# Fitting a minibinder to a rubrerythrin domain

A tryptophan stands out from one helix of the target, a rubrerythrin diiron-binding domain-containing protein from Planctomycetota. It shares the binding site with leucines, tyrosines, several charged residues and a short loop. The binder is a helical miniprotein of 65 residues.

Target sequence: MKISYTSEPSSMMEILMEAIKREQESYDYYYRAALQAAKPATRKLLLNLADWEKGHIEELTNHVMELKAQMEIDRAMTGGL

Starting binder: SLSLSEIARAIASTVKDDPEGKATIREILSSPGKREIFLRMLRANAADNDLSDDEAVELIRRLLQ

This is the structural model for those sequences.
Amino acid sequence: MKISYTSEPSSMMEILMEAIKREQESYDYYYRAALQAAKPATRKLLLNLADWEKGHIEELTNHVMELKAQMEIDRAMTGGL
Amino acid sequence: SLSLSEIARAIASTVKDDPEGKATIREILSSPGKREIFLRMLRANAADNDLSDDEAVELIRRLLQ
Repeated sequence: MKISYTSEPSSMMEILMEAIKREQESYDYYYRAALQAAKPATRKLLLNLADWEKGHIEELTNHVMELKAQMEIDRAMTGGL
Repeated sequence: SLSLSEIARAIASTVKDDPEGKATIREILSSPGKREIFLRMLRANAADNDLSDDEAVELIRRLLQ
């Protein structure tokens, strides 16, 4: 069964927003685990994982902003404001 | 400039003597959602992706025994 073509940008937005939510949950998990780590090396590892996750969240957020901008451009090009 | 296998070994080595750290890594690998995100981040930082997802998981689990 195929999804309507006209809903694909909205579906992509939902997918990206859900991905951001899941990445944020992972960031929180790594950060809280780091606070509980008994050994400095383990804490540093978990904080590094949190930092990597934060970078990926920023990347996904930029994709969301880009998609919103494209949707606004597309609306303007079809005569809608 | 580490390969995925070298990163996996470094992680296992870092937590091998830390029961809480080992438990944390095992929980990540046992959760499909956390595992997917974890492996994606490792691959993004690897100079050479020389392992499949299953191979990376197996390697880390074995080293944490």

All structures and binding effects described here come from a computer prediction, and none from a laboratory test. Each candidate makes one or more replacements in the template, the best binder so far, and is compared with it.

## The target loop and the helix after it

Binder loop residue D18 rests against target K39 and T42 and hydrogen-bonds to T42. Would D18->N hurt how the binder sticks to the target?

Prediction: Yes, it should hurt badly. The candidate has no reliable placement on the target and is dropped. Asparagine keeps the size of aspartate, which suggests that the negative charge matters here, beside a target lysine.

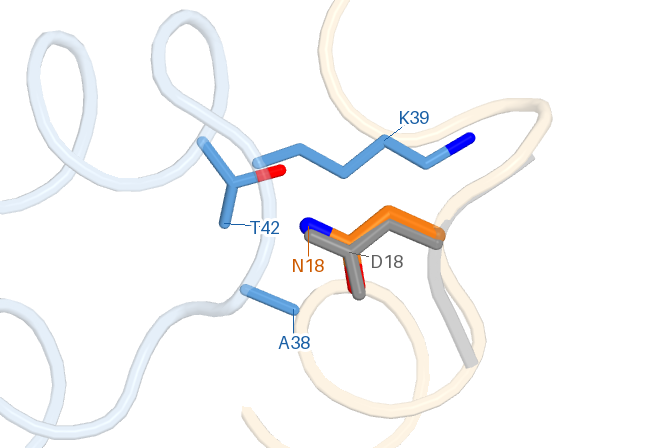
D18->N is overlaid on the template's pose, with the old side chain gray, the new one orange, and target A38, K39 and T42 blue. These views use one predicted model apiece and draw its polar contacts as dashes; some don't hold up in repeat predictions, and the text doesn't count them.

V15, in binder helix 1, only grazes target T42 and L45. Is there any binding benefit from V15->A?

Prediction: None. It is modelled as a severe liability, leaving the bound arrangement uncertain, so V15 stays. Such light contacts do not explain the loss, though valine may support the binder's own fold.

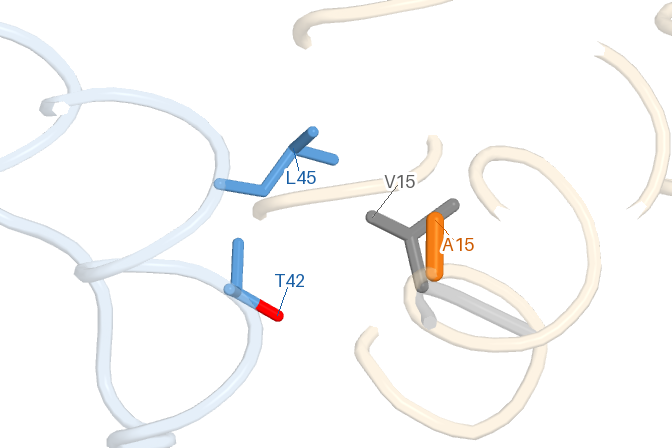
V15->A is overlaid on the template's pose beside target T42 and L45.

## Along the tyrosine-bearing helix

I37, in binder helix 3, lies against target R22, E23 and S26. After I37->L, how well does the binder bind?

Prediction: Probably better than before, and this candidate becomes the template. Leucine keeps the contacts with target R22 and E23 but leaves S26. It branches farther from the backbone than isoleucine and generally suits helices better, which may explain the gain.

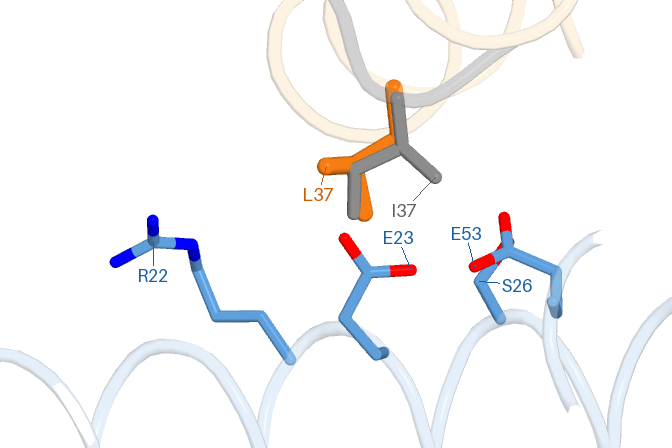
I37->L is shown with target R22, E23, S26 and E53.

I28, in binder helix 2, nestles against target Y29 and Y30. Might the I28->W candidate bind more poorly?

Prediction: Yes, far poorer binding is expected. No dependable complex emerges, and I28 stays. The space beside the two tyrosines may be too tight for tryptophan's double ring.

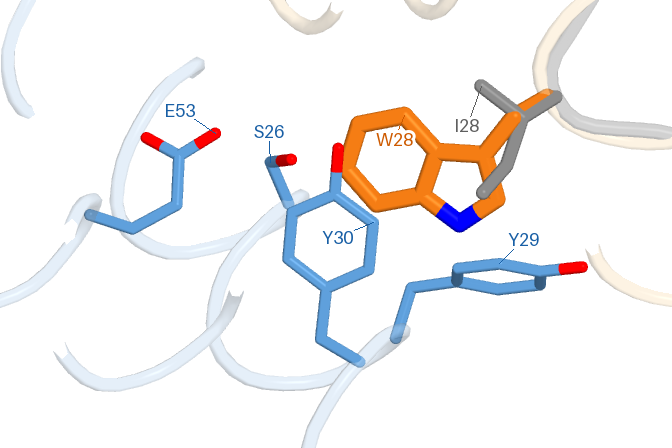
I28->W is overlaid on the template's pose near target S26, Y29 and Y30.

E20, in binder helix 2, brushes target Q36, A37 and A38. Would E20->D hurt binding?

Prediction: No, it likely has no real effect, and the template is unchanged. The shorter aspartate makes no lasting contact, and binder L37 loses its touch on target E23. These contacts appear to contribute little.

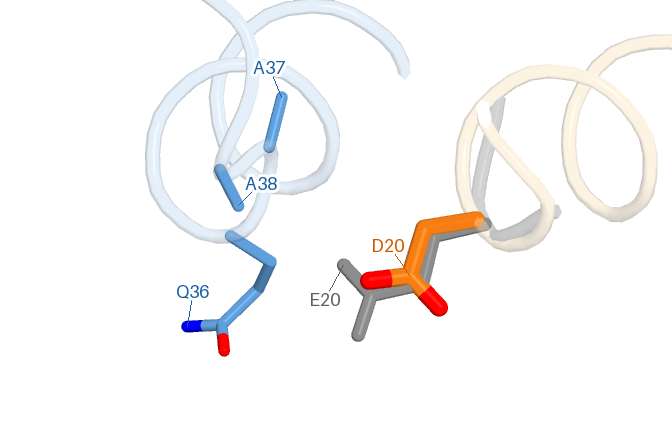
E20->D is shown with target Q36, A37 and A38.

## Across the hydrophobic face

T24, in binder helix 2, contacts target Y29 and L46, while N45, in helix 3, leans on target W52. Is there any binding benefit from T24->I together with N45->H?

Prediction: Yes, a benefit is predicted, and both enter the template. Each new residue keeps its predecessor's partners, and binder E20 gains a hydrogen bond to the backbone of target A38. Isoleucine may suit its greasy neighbours, and histidine's ring may suit the tryptophan, but neither replacement can be credited alone.

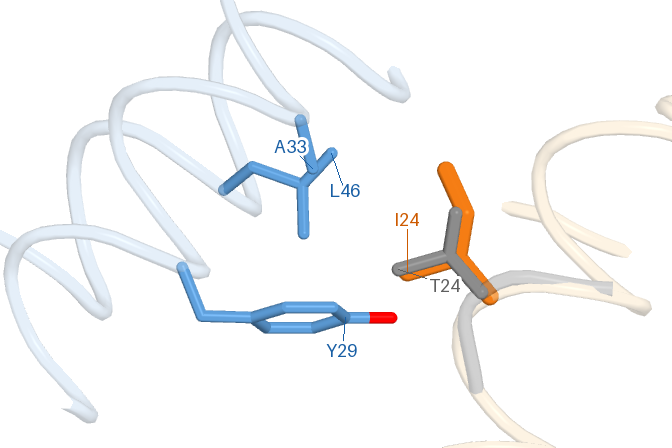
T24->I is shown with target Y29, A33 and L46.

Binder D18 touches target K39 and hydrogen-bonds to T42, and binder F38, in helix 3, covers target L49. After D18->S and F38->I, how well does the binder bind?

Prediction: Probably far less well than before. Its position on the target is unresolved, and neither replacement is kept. Losing the aspartate could be enough, as D18->N suggests, so the share due to F38->I is unknown.

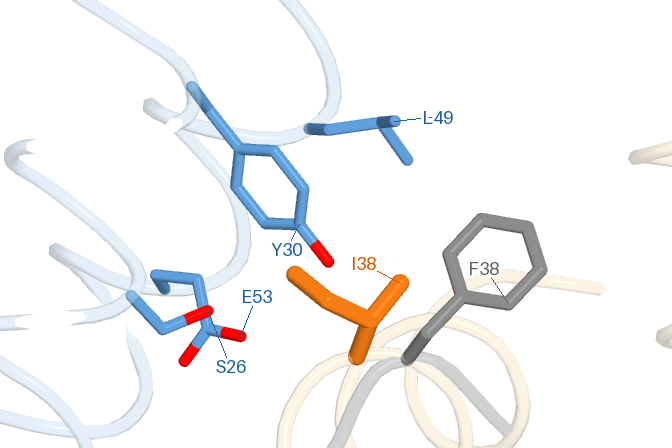
F38->I is overlaid on the template's pose among target S26, Y30, L49 and E53.

Binder H45 sits against target W52. Might the H45->W candidate bind more poorly?

Prediction: Yes, much poorer binding is expected. The candidate finds no convincing fit, so H45 stays. Asparagine and histidine are both accommodated here, suggesting that tryptophan is too bulky.

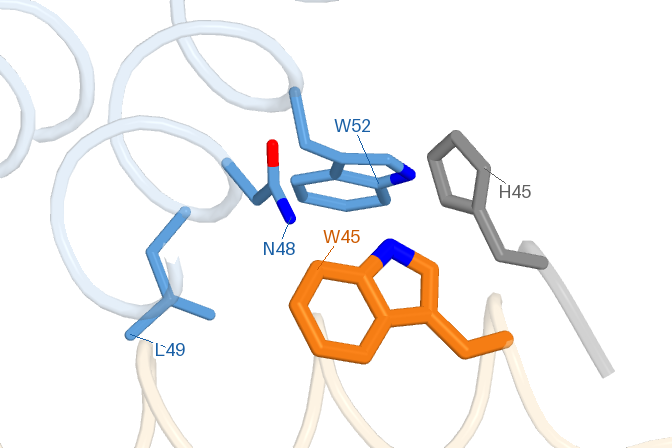
H45->W is shown with target N48, L49 and W52.

Binder I28 meets target Y29 and Y30, and binder L42, in helix 3, meets target W52. Would I28->T with L42->E hurt binding?

Prediction: Yes, the pair is predicted to hurt greatly. It yields no trustworthy complex and is discarded. Both replacements put polar groups where hydrocarbon meets aromatic rings, a plausible cost, although either could be responsible.

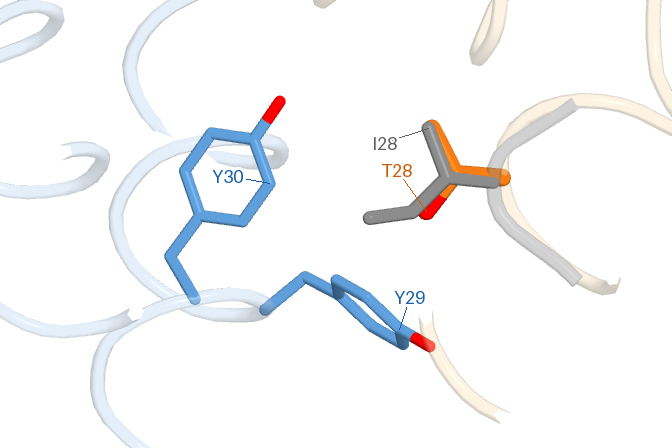
I28->T is overlaid on the template's pose beside target Y29 and Y30.

## Where binder helix 3 meets the target

Binder M41 lies across target W52 and E53. Is there any binding benefit from M41->R?

Prediction: Yes, there is a computed benefit, and R41 joins the template. It keeps both contacts, forms a salt bridge with target E23, and touches and hydrogen-bonds to target H56. Arginine's long stem probably stands in for methionine while its charged tip serves the polar neighbours. The gain comes even though binder R40 now sits near the like charge of target R22.

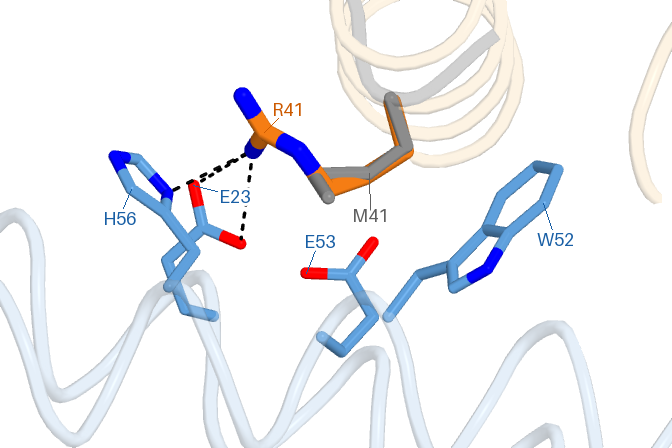
M41->R is shown with target E23, W52, E53 and H56.

Binder L37 now rests on target R22. After L37->Y, how well does the binder bind?

Prediction: Probably much less well, so L37 stays. Tyrosine touches target R22 and E23, but binder E36 loses its salt bridge to R22, and binder R40 is no longer near that arginine. The large ring may disturb a charged cluster that accommodates leucine or isoleucine.

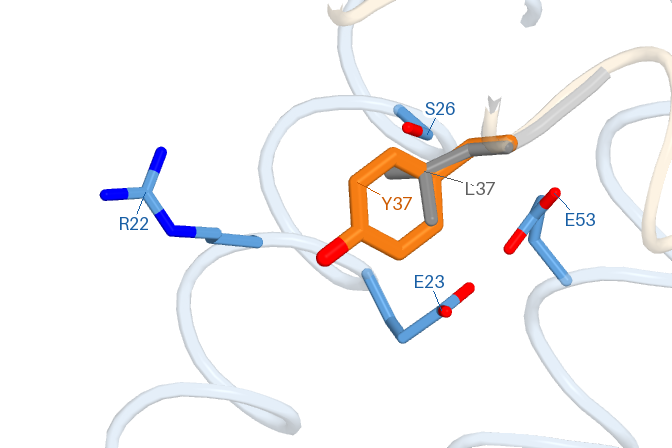
L37->Y is shown with target R22, E23, S26 and E53.

Binder K34, early in helix 3, leans on target Y29. Might the K34->L candidate bind more poorly?

Prediction: No, binding should be similar, and the template keeps K34. Leucine holds on to target Y29 and adds S26. The positive charge seems dispensable, and the extra contact brings no evident advantage.

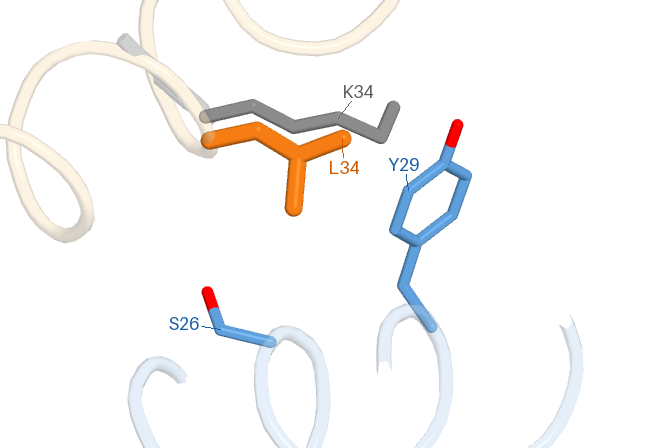
K34->L is shown with target S26 and Y29.

Binder I11, in helix 1, presses on target L45, and binder F38 on target L49. Would I11->L with F38->Q hurt binding?

Prediction: Yes, it is expected to hurt severely. The binder cannot be placed with any certainty, and the pair is dropped. Polar glutamine may be a poor partner for the target leucine, but the reshaping at binder position 11 could also matter.

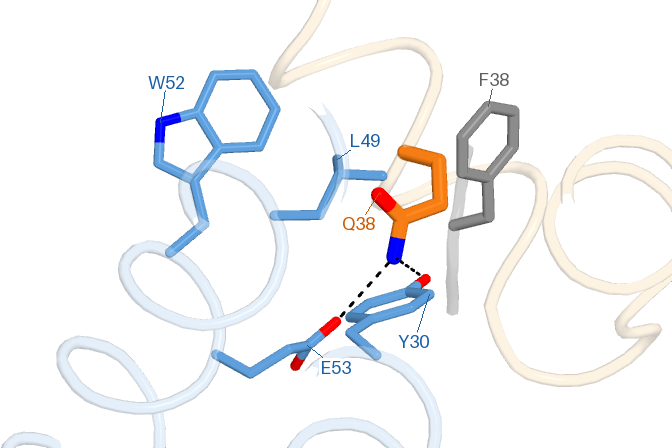
F38->Q is shown with target Y30, L49, W52 and E53.

## The rim beside the target loop

Binder E20 still only skims target Q36, A37 and A38. Is there any binding benefit from E20->S?

Prediction: Neither benefit nor harm is expected, so the template stands. Serine just reaches target A38, and binder D17 gains a backbone hydrogen bond to target K39. Position 20 apparently does not need its charge.

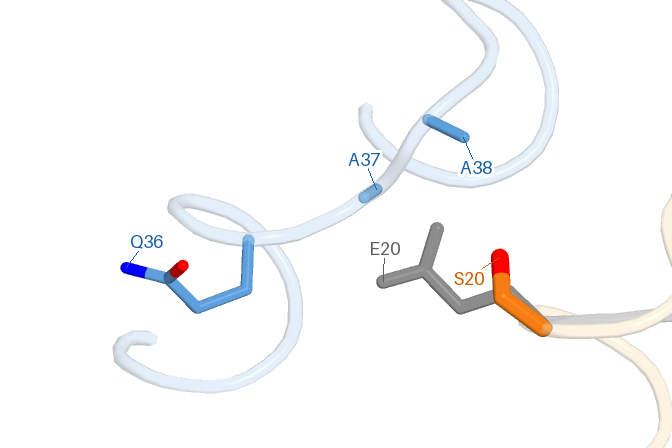
E20->S is shown with target Q36, A37 and A38.

E20->I puts a hydrophobic side chain where the binder's glutamate grazes target Q36, A37 and A38. After this replacement, how well does the binder bind?

Prediction: Probably far less well, and the candidate is set aside. Isoleucine makes the same faint contacts, and binder D17 again gains its backbone bond to target K39. The contacts do not explain the loss.

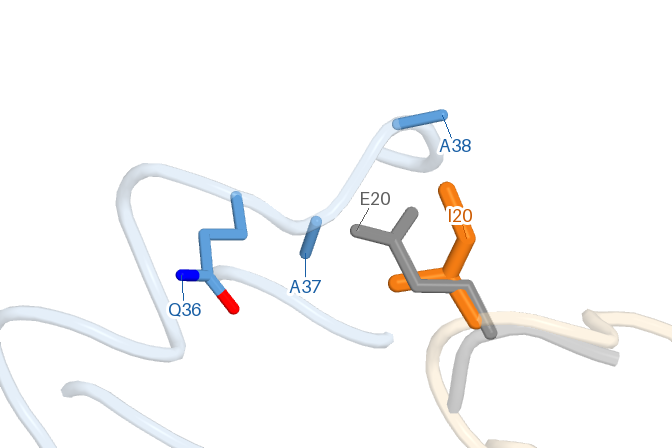
E20->I is shown with target Q36, A37 and A38.

E20->Y swaps that glutamate, with its light touch on target Q36, A37 and A38, for an aromatic residue. Might this candidate bind more poorly?

Prediction: No, it should bind better, and it becomes the template. Tyrosine lies against target A33, Q36 and A37 and hydrogen-bonds to the backbone of A33. Binder I24 gains contact with target Y29 and loses L46. A flat ring with a hydrogen-bond donor at its far end probably offers a fit that glutamate, aspartate, serine and isoleucine cannot.

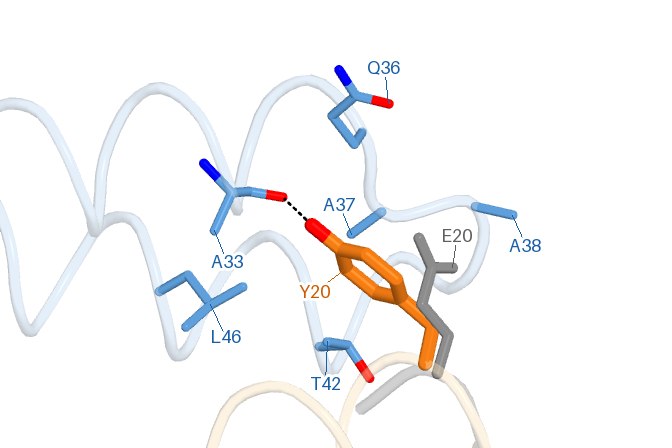
E20->Y is shown with target A33, Q36, A37 and L46.

## The whole interface

The best design carries E20->Y, T24->I, I37->L, M41->R and N45->H. Its interface is modelled with confidence, and it is predicted to bind far better than the starting binder.

Final binder: SLSLSEIARAIASTVKDDPYGKAIIREILSSPGKRELFLRRLRAHAADNDLSDDEAVELIRRLLQ

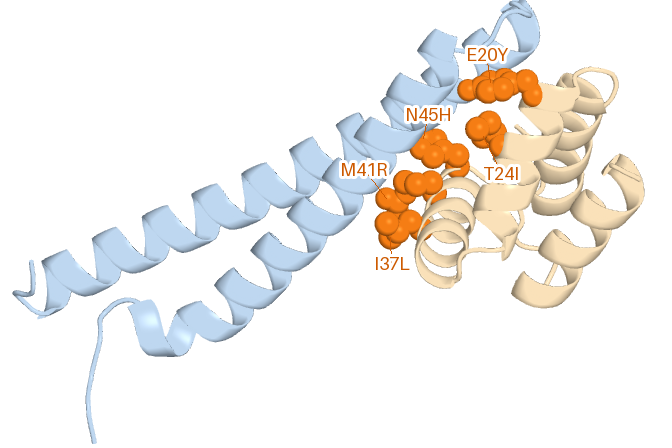
The final complex has the target in pale blue and the binder in pale orange, with side chains that differ from the start as orange spheres.

## What this target wants

The predictions favor a hydrophobic centre: binder I11 and T14 on target L45, binder I24 and I28 on the target's Y29 and Y30 patch, binder F38 on target L49, and binder L42 and H45 on target W52. The evidence for replacements at binder positions 11, 24, 38 and 42 comes only from pairs, so their individual needs are less certain.

Around that centre, they favor aspartate at binder position 18 beside target K39 and T42, tyrosine at 20 to reach the backbone of target A33, leucine at 37 against target R22, and arginine at 41 spanning target W52, E53 and H56. Binder position 34 accepts lysine or leucine.

They argue against neutralizing binder D18, shrinking V15, putting isoleucine at 20 and, more tentatively, making the central hydrophobic residues polar. Large rings appear to need room: tyrosine is favored at the rim, while tryptophan at binder position 28 or 45 and tyrosine at 37 are all predicted to weaken binding sharply.